Target, a DUF1330 domain-containing protein from Sphingomonadaceae: MKTMLRAGLMAAALTCAAPLLAQTYPADPGDFTDVSMIKVLPGGDTAYTQFLATEWKKQQEFAKSQGWIKSYKVMSNLYPREGEPDLYLMVTYADMPNAQAAMKQRDAYLAWQKKSLQTLDQESGDRGKFRTLVGSMLWGEVILK

Starting antibody Fv: VH: QVQLQESGPGLVKPSETLSLTCTVSGFIDVFDVVHWVRQAPGKGLEWLGVIAVIGFTDYNTPFTSRLTISVDTSKNQFSLKLSSVTAADTAVYYCARRGLGGLIHWGQGTLVTVSS VL: EIVLTQSPDFQSVTPKEKVTITCRASQSVRRDLHWYQQKPDQSPKLLIKHASTLMSGIPSRFSGSGSGTDFTLTINSLEAEDAATYYCQQSYEPPFTFGQGTKLEIK

Backbone model:
């Protein structure tokens, strides 16, 4: 089960001093993006799209208002092959939280939702009538120079 | 329930432009993809092209210079224009919508005859 | 462009017999091969998607198999209502080509 407050993804911090000289590599690291891969079940189009446009969007707007994420987007796979997801739900982090910050974010989210984790887990499971979570990924942007 | 209906003039003169619309009952979603397929009398199915509602189009190679596919979401309509027609363009023309969940709905087709 | 070649072009078949139609792709389409049925003056009807997945409401006498370049549609006990033209189509990469069709008739 995937929630907006996924724990356990931490960016490795650079721990060594970089030299003052210009970087010679052709690319720099960028932001981290969480990607949920969704397969929409036959007949689930309208119900799932409505969920994304209302509840999912509302959750992301709250996270953005708190400074937890920079942005979110929904990407459609225009020519899905067998086994490929139909949608990618993408959330780009502002900063990767440490454990203490992550706990505070989780508590603030639950207070905003006014629901228990068990209830949120159940609601995510109930959406199984409309879609399958095919998997998830964490992407790191690569900025070409 | 999604239904599609093709419409257009049944007869088009050679060298003119064939114009068709495909009207969708219900909602056109930004995730929708619509294909155009034709079938000459007594012949097989020929894929013409596709439009994603977000604006991307792709055309079968023989048609790239003559074919335009477009969408007007405010009217729930998809359009096909085929320029410089000849008798070889006489066919039943279909639109087919594939929704986000992979279900495909075909229109009933409309016959277009290219004749003087 | 991926060319799909069906065999046979035409077949006259006795009711209750098994019918096999093949579709060969000019390059691999993995399992992104679909089968349509078209009766006279009707729109095509999707029978099987992704080589072997039977669509809802399609009789179980229809089945599909194959992957890569070689695909088969099977009708295990032909019914009179199955007289139609059958097309394969690939959705692996555009243009999303059709096979030339296989016409089945009842003897």
């Amino acid at each position: 089960m995937k929630t907006m407050l996924r724990a356990g993804l931490m960016a490795a911090a650079l721990t060594c001093a970089a030299p003052l000289l210009a970087q010679t590599y052709p690319a720099d690291p960028g932001d981290f993006t969480d990607v949920s891969m969704i397969k929409v079940l036959p007949g689930g189009d309208t119900a799932y799209t409505q969920f994304l446009a209302t509840e999912w969007k509302k959750q992301q707007e709250f996270a953005k208002s708190q400074g937890w994420i920079k942005s979110y987007k929904v990407m459609s796979n225009l020519y899905p092959r067998e086994g490929e997801p139909d949608l990618y739900l993408m959330v780009t982090y502002a900063d990767m939280p440490n454990a203490q910050a992550a706990m505070k974010q989780r508590d603030a989210y639950l207070a905003w939702q006014k629901k228990s984790l068990q209830t949120l887990d159940q609601e995510s499971g109930d959406r199984g009538k409309f879609r399958t979570l095919v998997g998830s990924m964490l992407w790191g942007e690569v900025i070409l120079k | 329930q999604v239904q599609l209906q093709e419409s257009g003039p049944g007869l088009v003169k050679p060298s003119e432009t064939l114009s068709l619309t495909c009207t969708v009952s219900g909602f056109i979603d930004v995730f929708d993809v619509v294909h155009w397929v034709r079938q000459a009398p007594g012949k097989g199915l020929e894929w013409l092209g596709v439009i994603a509602v977000i604006g991307f189009t792709d055309y079968n190679t023989p048609f790239t210079s003559r074919l335009t596919i477009s969408v007007d979401t405010s009217k729930n309509q998809f359009s096909l224009k085929l320029s410089s027609v000849t008798a070889a363009d006489t066919a039943v023309y279909y639109c087919a919508r594939r929704g986000l969940g992979g279900l495909i709905h075909w229109g009933q087709g409309t016959l277009v005859t290219v004749s003087s | 462009e991926i060319v799909l070649t069906q065999s046979p072009d035409f077949q006259s078949v006795t009711p209750k017999e098994k019918v096999t139609i093949t579709c060969r792709a000019s390059q691999s389409v993995r399992r992104d091969l679909h089968w349509y049925q078209q009766k006279p003056d009707q729109s095509p009807k999707l029978l099987i998607k992704h080589a072997s997945t039977l669509m809802s409401g399609i009789p179980s006498r229809f089945s599909g198999s194959g992957s890569g370049t070689d695909f088969t549609l099977t009708i295990n006990s032909l019914e009179a209502e199955d007289a139609a033209t059958y097309y394969c189509q690939q959705s692996y990469e555009p243009p999303f080509t059709f096979g030339q069709g296989t016409k089945l008739e009842i003897k």

Binder residues carry H: or L: for the heavy or light chain, and target residues have no prefix. Numbering is sequential along each chain, not by an antibody scheme. All structures were predicted, and the binding outcomes were computed from them rather than measured.

The site had two main parts. Around the target's D45, CDR-H3 contacted V40, P42, D45 itself and L87, while CDR-H1 reached T49, V74, S76 and L87. Along the loop from L78 to E82, CDR-H2 and H:R98 met L78 through P80, and the light chain met Y79, R81 and E82.

## Mutant 1: CDR-H3 and CDR-L3

H:L100->I / H:G101->Y / L:Y92->Q / L:F96->T scored far below the starting design. Originally, both heavy-chain positions made backbone hydrogen bonds to D45, L:Y92 held R81, and L:F96 lay against Y79. The mutant could not be placed reliably on the target, so the damage could not be traced to any one contact.

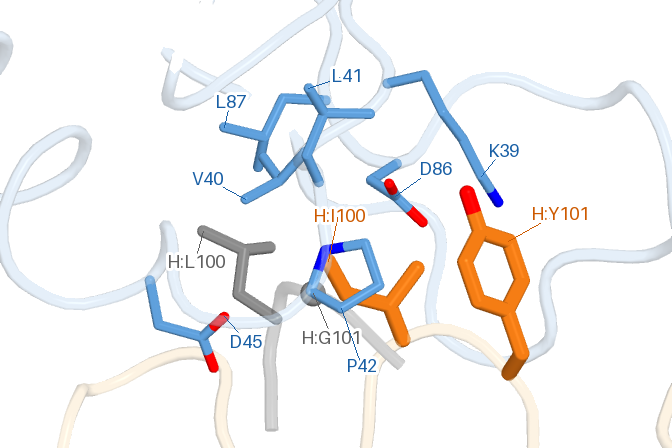
H:L100->I / H:G101->Y laid onto the earlier pose near V40, D45 and L87, with old side chains gray, new ones orange and target residues blue. In every panel, a dashed line is a polar contact in that particular model; the text counts only contacts that most of the models share.

## Mutant 2: a CDR-H3 pair

With H:R98->H / H:L100->I, predicted affinity fell steeply from the start. H:R98 had hydrogen-bonded to the L78 backbone and rested on P80, while H:L100 sat against V40, D45 and L87. The shorter histidine may not have reached L78, but no dependable pose emerged to check this.

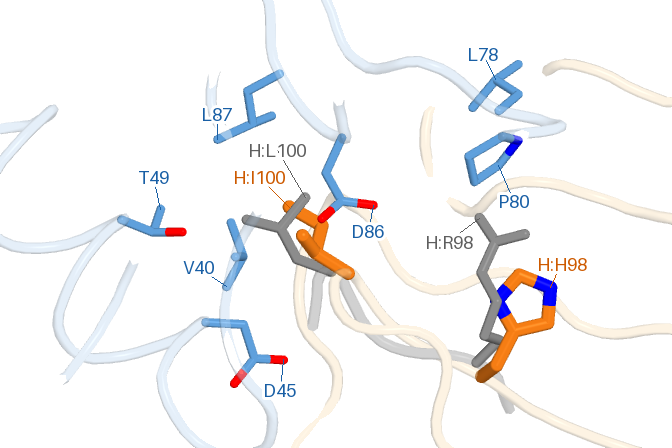
H:R98->H / H:L100->I with V40, D45, L78, P80 and L87.

## Mutant 3: H:99 and L:96

H:G99->L / L:F96->Y left computed binding about unchanged. Leucine pressed against D45, which glycine had only grazed, and tyrosine kept the contact with Y79. H:D58 gained a hydrogen bond to Y79, but H:I54 left L78, and H:L100 and H:G101 lost their backbone bonds to D45. Gains and losses may have cancelled, and the start remained the current lead.

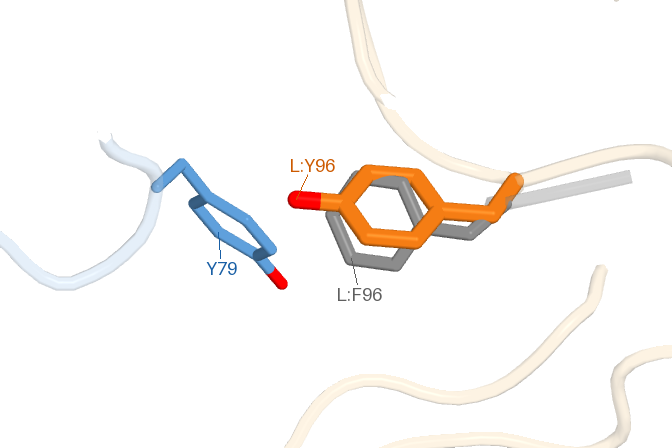
L:F96->Y beside Y79.

## Mutant 4: CDR-H1 and CDR-H3

Predicted affinity rose with H:D29->N / H:G101->H / H:L103->S, which became the current lead. H:H101 kept the backbone bond to D45, added a side-chain hydrogen bond to it, and packed along V40, L41, P42 and D45. H:N29 retained the T49 hydrogen bond and also bonded to the D45 backbone. H:S103 gave up the P42 contact, while H:D58 picked up a bond to Y79.

Histidine offers both a flat packing surface and hydrogen-bonding nitrogens, and asparagine removes a negative charge near D45. Either could have driven the gain.

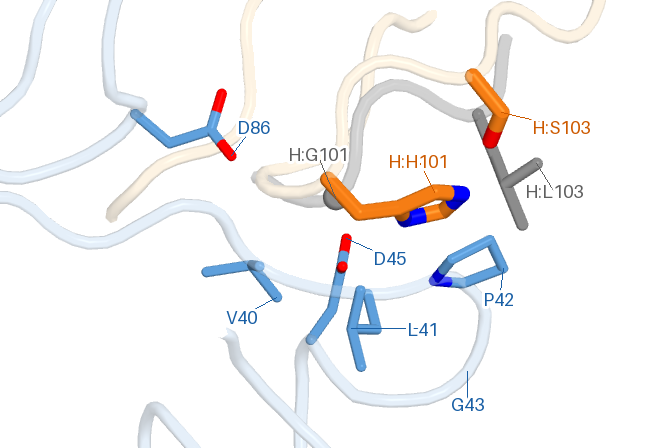
H:G101->H / H:L103->S near V40, L41, P42 and D45.

## Mutant 5: CDR-H2, CDR-H3 and CDR-L3

H:I54->L / H:F56->H / H:L100->I / L:P94->G scored below the current lead. Packing on L78 and Y79 from H:54, H:56 and L:94 faded or vanished. H:I100 touched the same residues as leucine but lacked its backbone bond to D45. Thinner hydrophobic cover on the loop and the missing bond were both plausible causes.

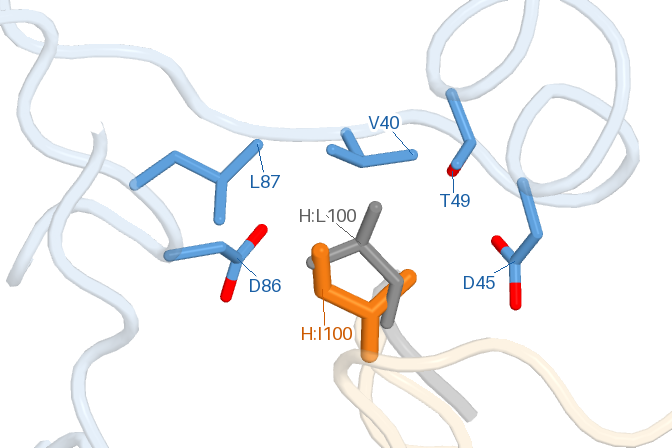
H:L100->I among V40, D45 and L87.

## Mutant 6: H:54 and light-chain charges

Computed binding went down for H:I54->S / L:M55->E / L:Y92->D / L:E93->K. L:D92 formed a salt bridge with R81 in place of tyrosine's packing and backbone hydrogen bond, and H:S54 lost L78. Neither L:E55 nor L:K93 made lasting contact. The new charge pair apparently did not make up for the other changes.

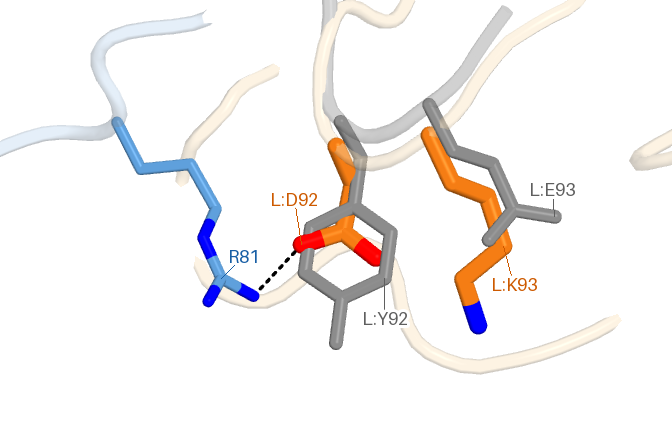
L:Y92->D / L:E93->K beside R81.

## Mutant 7: H:27 and H:99

H:F27->D / H:G99->L increased predicted affinity, and both substitutions were carried forward. H:F27 had only brushed T46, and aspartate made no stable contact. H:99 skimmed D45 before and after. The contacts did not explain the gain, although replacing a flexible glycine may have steadied CDR-H3.

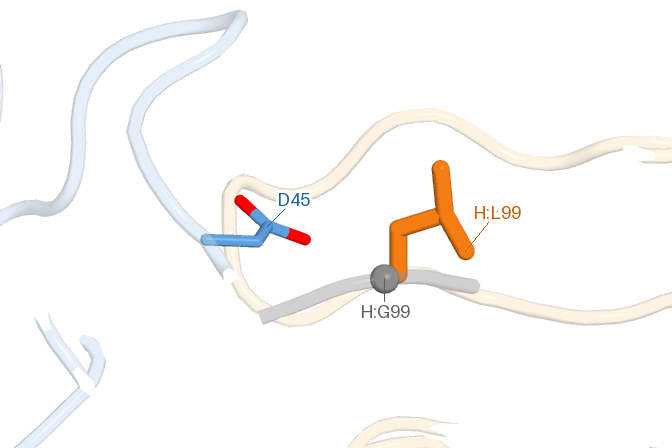
H:G99->L beside D45.

## Mutant 8: CDR-H2 and CDR-H3

For H:D58->N / H:L99->G / H:H101->G, predicted affinity decreased sharply. H:N58 still hydrogen-bonded to Y79, and H:99 stayed marginal. The clearest loss was at H:101, where glycine kept neither the packing along V40 to P42 nor the D45 hydrogen bonds. Two more glycines may also have loosened the loop.

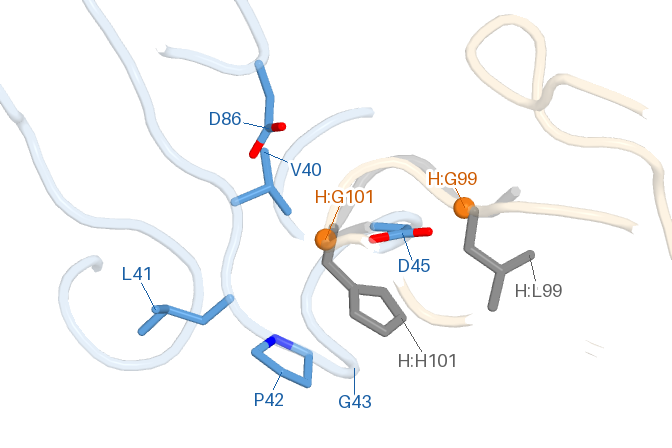
H:L99->G / H:H101->G with V40, L41, P42 and D45.

## Mutant 9: H:27 and CDR-H3

H:D27->F / H:L99->G / H:H101->G / H:S103->E scored below the current lead. The histidine's contacts disappeared again, while H:27 and H:99 remained peripheral. This time H:E103 lay against P42 and bonded to the G43 backbone, and H:N29 gained a hydrogen bond to D45. These additions might explain why the drop was smaller than in mutant 8.

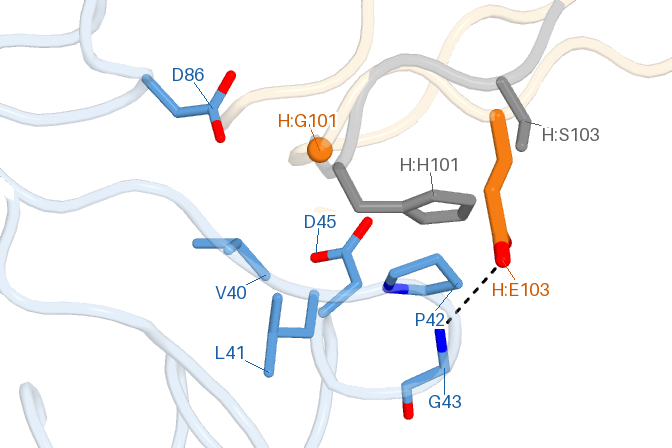
H:H101->G / H:S103->E near V40, P42, G43 and D45.

## Mutant 10: conservative substitutions

Computed binding went up with H:I28->L / H:V50->I / H:I54->L / L:F96->Y, making this the current lead. H:I50 and L:Y96 both stayed against Y79, and framework residue H:W47 joined them. H:N29 gained packing on T49, as did H:F31 on the target's L52. Neither H:28 nor H:54 held a steady contact before or after.

Slightly larger side chains may have enclosed Y79 more snugly. No substitution was isolated, however, and L:F96->Y had also appeared in the neutral mutant 3.

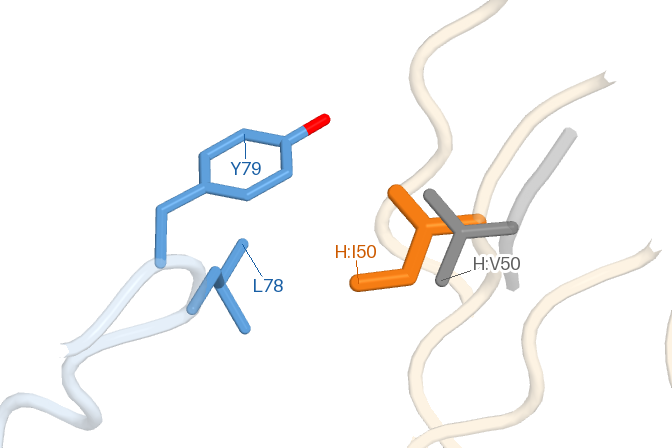
H:V50->I beside L78 and Y79.

## Mutant 11: CDR-H2, CDR-H3 and CDR-L1

H:D58->E / H:L99->V / H:L100->G / L:R31->M scored far below the current lead. H:G100 lost leucine's packing and its backbone bond to D45, H:E58 let go of Y79, and L:M31 touched E82 without the salt bridge. The binder shifted, gaining some packing on L78 and Y79 but losing the H:N29 contacts with D45 and T49. Removing the leucine anchor could have allowed that movement.

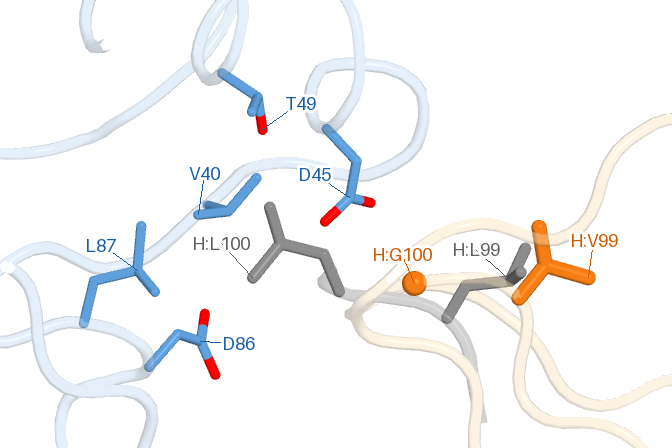
H:L99->V / H:L100->G with V40, D45, T49 and L87.

## Mutant 12: H:101 and L:92

Predicted affinity fell a long way with H:H101->R / L:Y92->V. Arginine still covered V40, L41 and P42 but, despite its positive charge, lost the bonds to D45. Valine scarcely reached R81. Packing by H:W47 and H:D58 on Y79 and by H:F31 on L52 also went, although H:F56 gained Y79. Both parts of the site suffered, so either substitution could have been responsible.

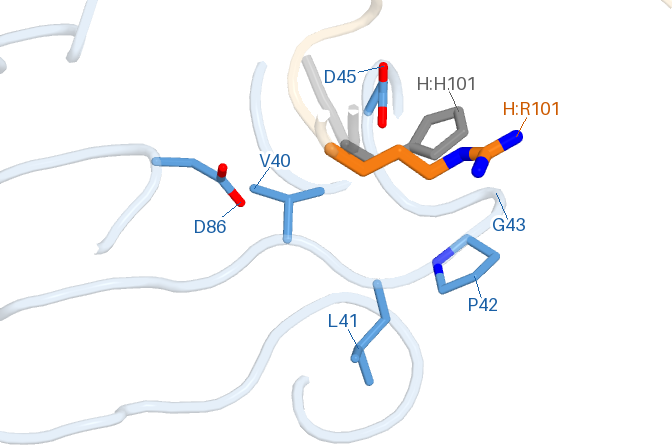
H:H101->R near V40, L41, P42 and D45.

## Mutant 13: CDR-H1, CDR-H3 and CDR-L3

H:N29->D / H:H101->G / L:P94->G / L:Y96->F sent computed binding down sharply. H:D29 kept T49 but traded its bond to the D45 backbone for a like charge near that residue. H:G101 and H:L100 also lost their bonds to D45. At Y79, L:F96 held on while L:G94 and H:W47 did not. Repulsion probably compounded the lost contacts.

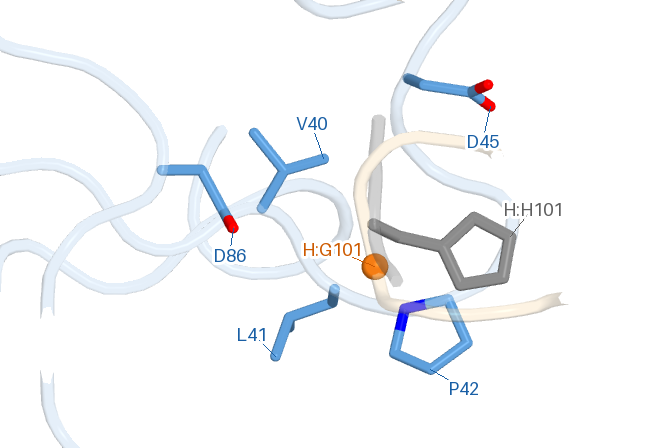
H:H101->G with V40, L41, P42 and D45.

## Mutant 14: CDR-H2 and CDR-L3

With H:D58->N / L:Y92->L / L:Y96->F, predicted affinity decreased. L:L92 preserved the packing and backbone bond at R81, and L:F96 still met Y79. H:N58 kept the Y79 hydrogen bond, but neither it nor H:W47 packed there, though H:F56 now did. CDR-H1 also lost packing from H:N29 on T49 and from H:F31 on L52. Several small losses seem to have added up.

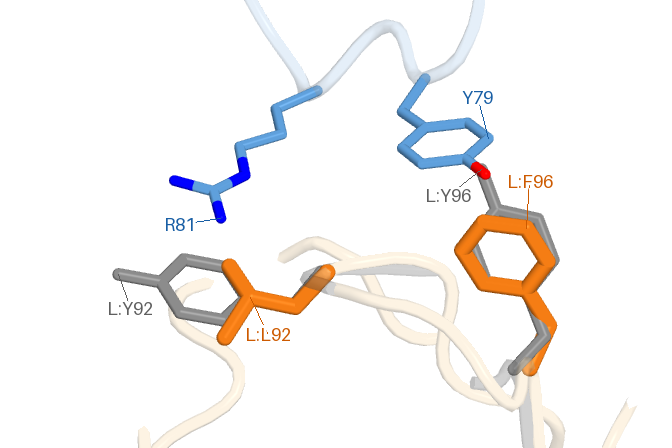
L:Y92->L / L:Y96->F beside Y79 and R81.

## What the predictions favored

The best design was mutant 10, which included the substitutions of mutants 4 and 7 and scored far above the start: VH: QVQLQESGPGLVKPSETLSLTCTVSGDLNVFDVVHWVRQAPGKGLEWLGIIAVLGFTDYNTPFTSRLTISVDTSKNQFSLKLSSVTAADTAVYYCARRLLHGSIHWGQGTLVTVSS VL: EIVLTQSPDFQSVTPKEKVTITCRASQSVRRDLHWYQQKPDQSPKLLIKHASTLMSGIPSRFSGSGSGTDFTLTINSLEAEDAATYYCQQSYEPPYTFGQGTKLEIK

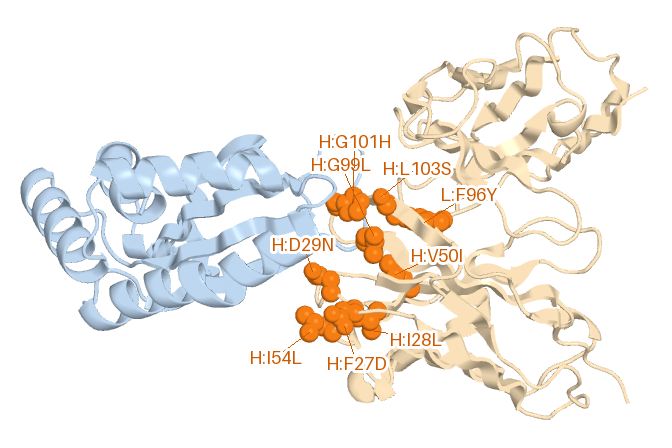
The whole final complex, with the target pale blue, the binder pale orange and side chains that differ from the start as orange spheres.

Around D45, the predictions favored hydrogen bonds backed by close packing: a neutral amide at H:29, leucine at H:100 and histidine at H:101. The aromatic H:F31, never varied, covered the adjoining helix and strands. Along the L78 to E82 loop, they favored enclosing Y79 with H:W47, H:I50, L:P94 and L:Y96, with H:D58 supplying a hydrogen bond and H:F56 covering L78. H:R98 bonded to the L78 backbone, a bulky side chain at L:92 lay against R81, and L:R31 paired with E82.

The predictions disfavored glycine at H:100, H:101 or L:94, isoleucine at H:100, arginine at H:101, an acid at H:29 and short side chains at L:92. Every mutant combined substitutions, so these individual preferences remained inferences. The most consistent warning was against giving up the packing and hydrogen bonds around D45.